Client: How does a nanobody grip a largely helical surface where greasy side chains lie among charged ones? My target is an addiction module antidote protein from Pseudomonadaceae.

Target: MERLRSSEGNMSEPLHDYDPAEALDSAEAIEVFLADALETGDASYVAEAVEVAKRAMQRISQDASECL

Starting nanobody: QVQLQESGGGLVQAGGSLRLSCTYSGQTSSIKLFGWFRQAPGKERETVATILTLLGLTQYADAVKGRFTISRDNAKDTVYLEMNSLKPEDTAVYYCASPSSKGARGSYDNWGQGTQVTVSS

Co-folded model of the target and the binder:
């Protein structure tokens, strides 16, 4: 559960500064992130970026709201 | 202003297969991500599969891995969910959805009306 209400003290001190998936809040951000990784030509880095993108895709879908 | 319309639902016996279609229209050039979701009676809506248009990157719920395949045919403006080895617990209304660039924080805010899938034993 990554969403927190603003009244908790733990939210004032980040636990990690290195899960890039937490910064990818939209499909557009994920696309830019992947495109940048592909431009490096580094297969190892692209593989890592793909896993980051998958985590971000999952987070966005888990937060989906009901419309009906 | 994107419109999504699901089709292909129906009644199928356990072990069977079914392919759902989601046709999209409107201002579709900005769509980067599609998802299939499902909701069974008395349960919360859950993610089934998602696809990112860049690279065709896919993500699946654990319950459907190896049985379901999401794909997109850009020429037909359609996203598919091919469902194989269906089980009674796959019974649900299935929804196609996508985020819009105008939705709050990239959330899925374009939804179809849903298509019923019923798997009998």
């Amino acid at each position: 559960m990554e969403r927190l209400r603003s009244s908790e003290g733990n939210m004032s001190e980040p636990l990690h500064d290195y899960d890039p998936a937490e910064a990818l809040d939209s499909a557009e951000a994920i696309e830019v992130f992947l495109a940048d990784a592909l431009e490096t030509g580094d297969a190892s880095y692209v593989a890592e970026a793909v896993e980051v993108a998958k985590r971000a895709m999952q987070r966005i879908s888990q937060d989906a709201s009901e419309c009906l | 202003q994107v419109q999504l319309q699901e089709s292909g639902g129906g009644l199928v016996q356990a072990g069977g297969s079914l392919r759902l279609s989601c046709t999209y229209s409107g201002q579709t050039s900005s769509i980067k991500l599609f998802g299939w979701f499902r909701q069974a009676p008395g349960k919360e809506r859950e993610t089934v599969a998602t696809i990112l248009t860049l690279l065709g990157l896919t993500q699946y719920a654990d319950a459907v891995k190896g049985r379901f395949t999401i794909s997109r045919d850009n020429a037909k403006d359609t996203v598919y969910l091919e469902m194989n080895s269906l089980k009674p617990e796959d019974t649900a209304v299935y929804y196609c959805a996508s985020p819009s660039s105008k939705g709050a924080r990239g959330s899925y805010d374009n939804w179809g009306q849903g298509t019923q899938v019923t798997v009998s034993s």

Consultant: It has to cover hydrocarbon without stranding charges away from water. Every structure and outcome here is a computed prediction, not an assay result. Numbering is sequential along each chain, with no antibody scheme, and each mutant is built on and compared with the incumbent, the best design so far.

Client: Is L57→E, in the binder's CDR2, worth keeping?

Consultant: No, predicted binding declines sharply. The leucine rests against target V50 and M57, whereas the mutant has no reliable placement. Burying a carboxylate there is probably costly.

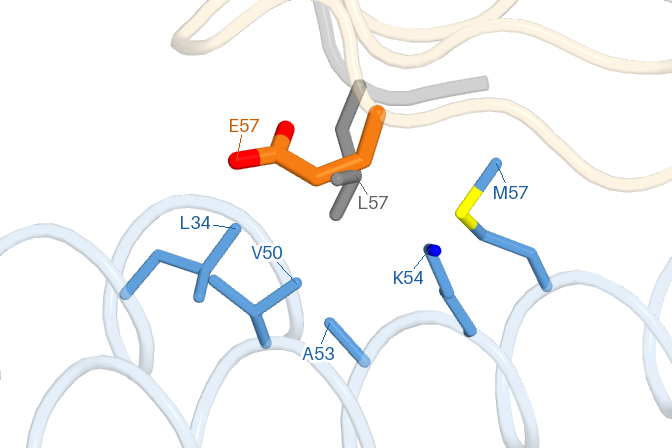
L57→E near target V50, K54 and M57, with the old side chain gray, the new one orange and target residues blue. Here and below, any dashes link polar atoms that lie close in one sampled model; the text goes by what most predictions agree on, which may be fewer bonds.

Client: Would L33→E in CDR1 with Y108→N in CDR3 bind any differently?

Consultant: Yes, far more weakly, by prediction. L33 meets target A27 and M57, and Y108 covers target I60, S61 and A64. No credible complex emerges, and this pair alone cannot apportion blame.

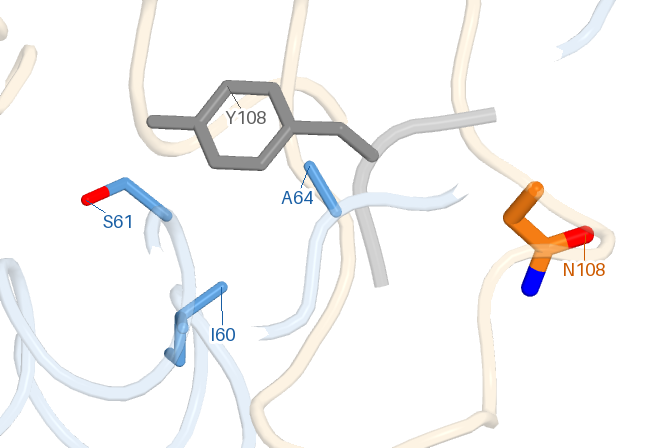
Y108→N overlaid on the earlier pose, beside target I60, S61 and A64.

Client: Is T50→Y with I51→T, in CDR2, a gain, a loss or neutral?

Consultant: A large predicted loss. Both original residues only graze target M57, and the mutant's position is uncertain. Crowding or a disturbed fold is possible, but such light contacts don't explain it.

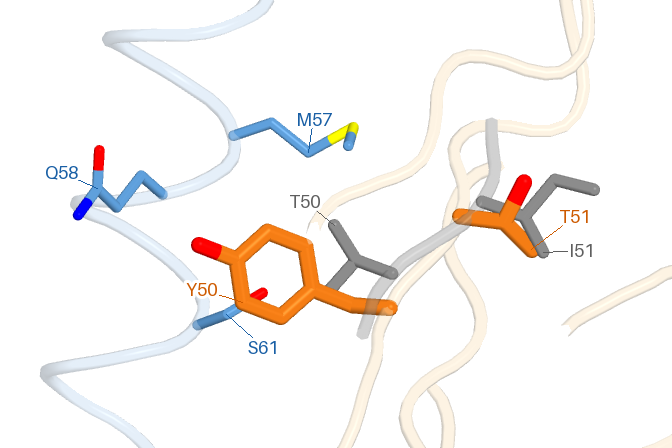
T50→Y and I51→T near target M57, Q58 and S61.

Client: Imagine only L52→G, in CDR2. How does affinity compare?

Consultant: It is predicted to be lower. Leucine nestles against target I30 and M57; glycine just brushes target E31, and the binder sits differently. The side chain likely helps seat the loop.

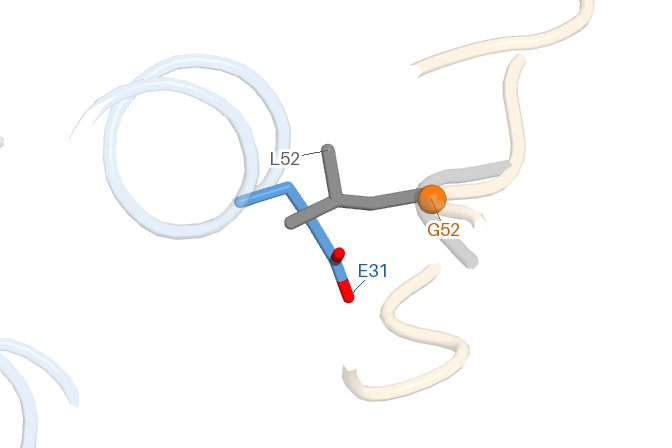
L52→G near target E31, with the old binder overlaid on the new pose.

Client: Would L33→V be worth adopting?

Consultant: No, modelled binding falls steeply, with no dependable pose. Valine is still hydrophobic, but shorter and branched nearer the backbone, so leucine's fit against target A27 and M57 seems to depend on shape.

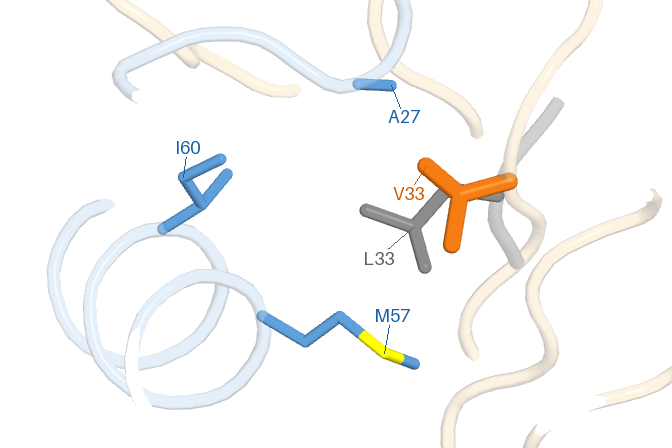
L33→V near target A27, M57 and I60.

Client: Does S30→Y in CDR1 with L57→M change binding?

Consultant: Yes, it is predicted to be much weaker. Position 30 makes no lasting contact either way. Methionine keeps target V50 and reaches L34, A53 and K54, but leaves M57. That departure may matter, though neither substitution is isolated.

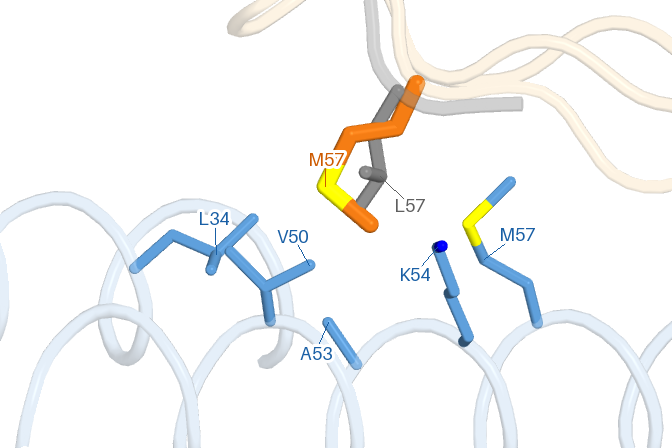
L57→M among target L34, V50, A53, K54 and M57.

Client: How would you label L55→I with T58→W, in CDR2?

Consultant: A heavy computed loss. L55 leans on target L38, while isoleucine merely skims target L34, which binder L54 stops touching. Position 58 stays peripheral. Looser hydrophobic packing is a plausible cause.

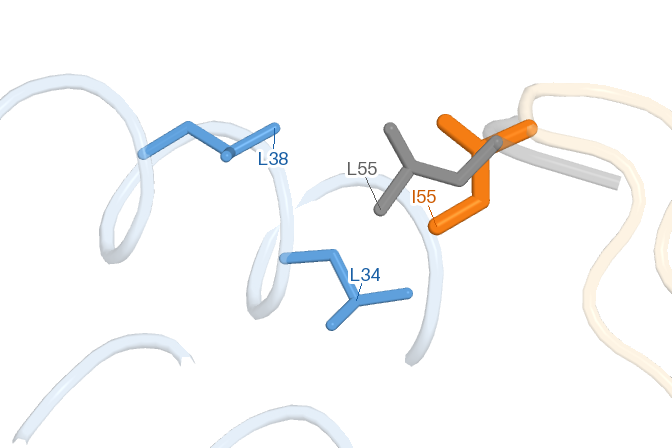
L55→I near target L34 and L38.

Client: Suppose S100→T with Y108→N, both in CDR3. What happens to affinity?

Consultant: Predicted affinity is higher, and this becomes the incumbent. Unlike the serine, T100 engages the target, through a backbone-to-backbone hydrogen bond with A27. N108 gives up tyrosine's contacts, while binder P99 reaches target A64 and binder S101 meets target S26. The loop apparently resettles, though the credit belongs to the pair. Since Y108→N is tolerated here, L33→E looks the likelier culprit earlier.

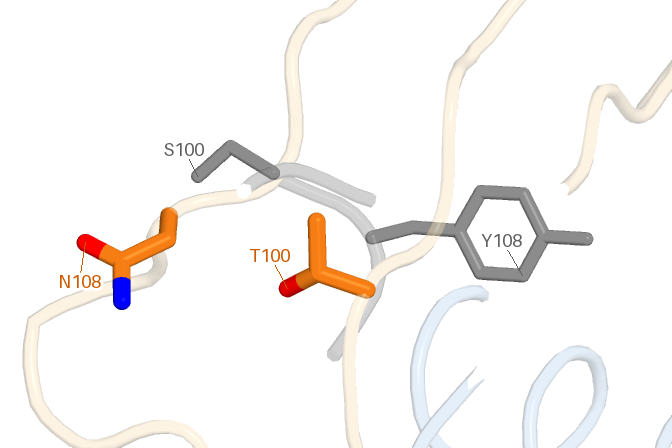
Y108→N and S100→T, with the old binder overlaid on the new pose and no target residue close enough to draw.

Client: Is L33→Y with L52→K worth keeping?

Consultant: No, predicted binding drops greatly, and no convincing arrangement appears. L33 now lies against target M57 and I60, and L52 against I30 and M57. A bulky ring and a charge could each upset that nonpolar patch.

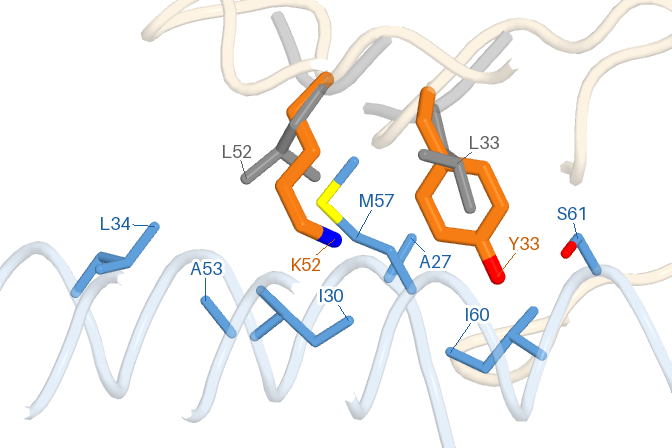
L52→K and L33→Y overlaid on the earlier pose, near target I30, M57 and I60.

Client: Would T100→S with S101→I bind differently?

Consultant: Yes, more weakly in the model. Serine keeps the backbone bond to target A27, so that bond doesn't require threonine. Isoleucine only grazes target S26, where S101 sat snugly, and binder K102 loses target I60, suggesting a shifted loop.

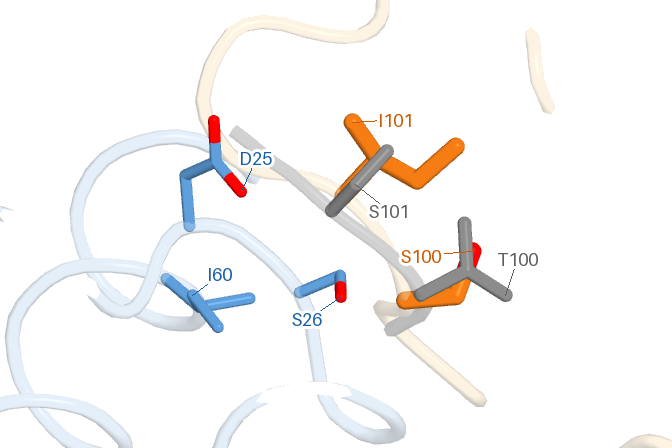
T100→S and S101→I near target D25, S26 and I60.

Client: Gain, loss or neutral for L33→F with K102→G in CDR3?

Consultant: A large loss, as predicted binding goes. Phenylalanine still contacts target M57 and I60. But K102, despite the like charge of target R59 nearby, bonds to the D25 backbone and forms a salt bridge with target D63; glycine keeps neither. Backbone bonds from binder T100 and G103 also vanish. CDR3 probably loses its anchor, although phenylalanine may contribute.

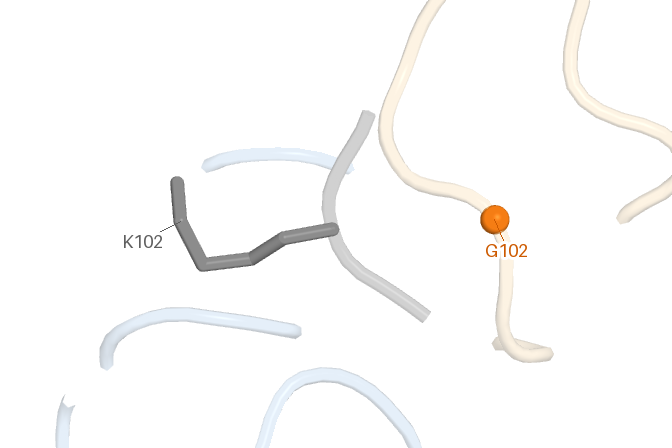
K102→G, with the old binder overlaid on the new pose and no target residue close enough to draw.

Client: Picture L54→V alone, in CDR2. How does affinity compare?

Consultant: Expected affinity is roughly unchanged, so the incumbent stays. Leucine touches target E31 and L34. Valine lets go of L34, but binder L55 takes it up, and both backbones hydrogen-bond to E31. This may offset the lost salt bridge between binder K32 and E31.

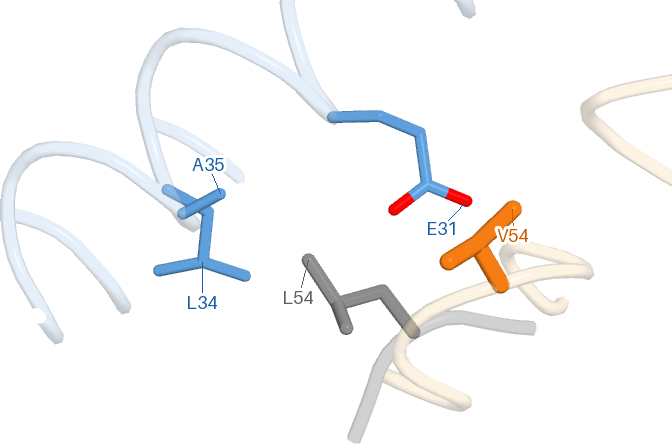
L54→V near target E31, L34 and A35.

Client: Should I adopt L33→Q with T100→S?

Consultant: No, computed binding declines. S100 again retains its backbone bond, but glutamine makes only glancing contact with target M57 and I60, and binder L52 loses target I30. A polar side chain seems a poor filler here, though the serine could share responsibility.

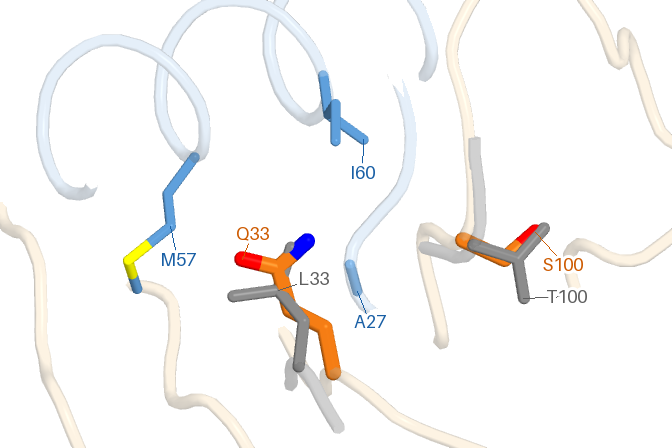
T100→S and L33→Q near target A27, M57 and I60.

Client: Does L54→V with L57→Y alter binding?

Consultant: Yes, the prediction is weaker. Valine behaves as it does alone, where it is neutral, which implicates tyrosine. The ring keeps target V50 and gains L34 but, like methionine, abandons M57.

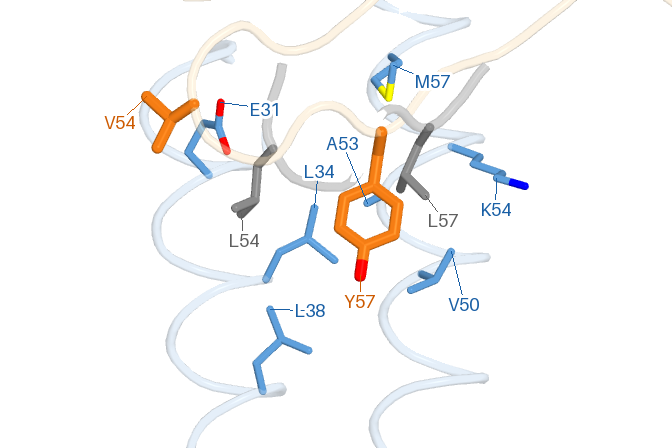
L57→Y and L54→V near target E31, L34, V50 and M57.

Client: What label does I51→V with T100→F get?

Consultant: A major predicted loss. Position 51 still just skims target M57. Phenylalanine trades the bond to target A27 for contact with I60 and A64, while binder S101 and K102 lose target S26 and D25. The ring plausibly pulls CDR3 off those partners.

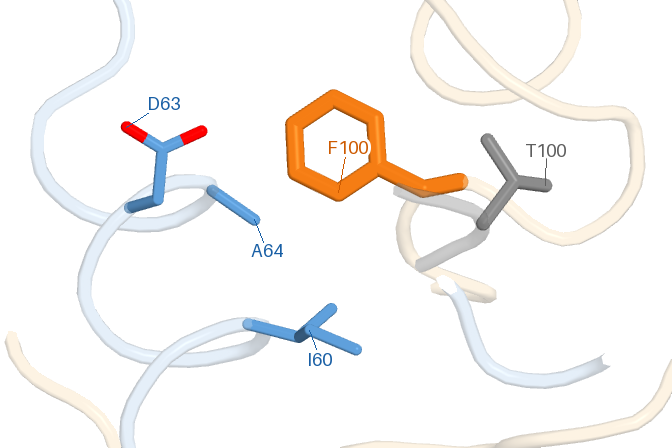
T100→F near target I60, D63 and A64.

Client: Imagine only L54→F. How does affinity compare?

Consultant: Predicted affinity is higher, making this the incumbent. Phenylalanine keeps leucine's contacts with target E31 and L34 and extends to A35 and L38, probably covering more of the helix's nonpolar face. Binder Q59 also gains a hydrogen bond to target Q58.

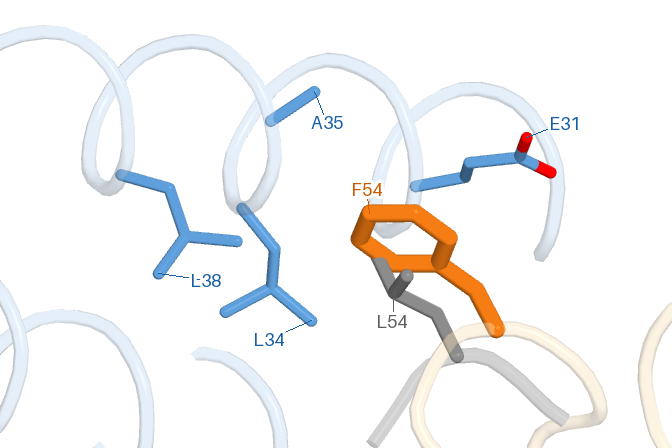
L54→F beside target E31, L34, A35 and L38.

Client: Which design is best overall?

Consultant: That one, carrying L54→F, S100→T and Y108→N. It is predicted to bind better than the start, with a confidently modelled interface.

Final nanobody: QVQLQESGGGLVQAGGSLRLSCTYSGQTSSIKLFGWFRQAPGKERETVATILTFLGLTQYADAVKGRFTISRDNAKDTVYLEMNSLKPEDTAVYYCASPTSKGARGSNDNWGQGTQVTVSS

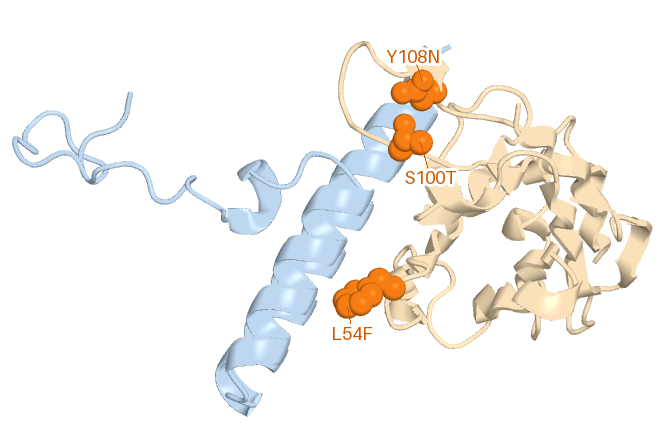
The whole final complex, with the target pale blue, the binder pale orange and side chains that differ from the start as orange spheres.

Client: So what does this target want from a binder?

Consultant: The predictions favor leucines at binder positions 33, 52 and 57, gathered around target M57, and leucine at 55 against target L38. Position 54 has room for more, with phenylalanine the best of those tried. In CDR3 they favor small residues at 100 and 101, with backbone bonding near target D25 and A27, and lysine at 102 for target D63. Framework F37 and T47 support this at target S61, though neither is varied. Avoid charge, shortening or extra bulk in the cluster around M57, and large hydrophobic side chains at 100 and 101, remembering that much of this evidence comes from paired substitutions.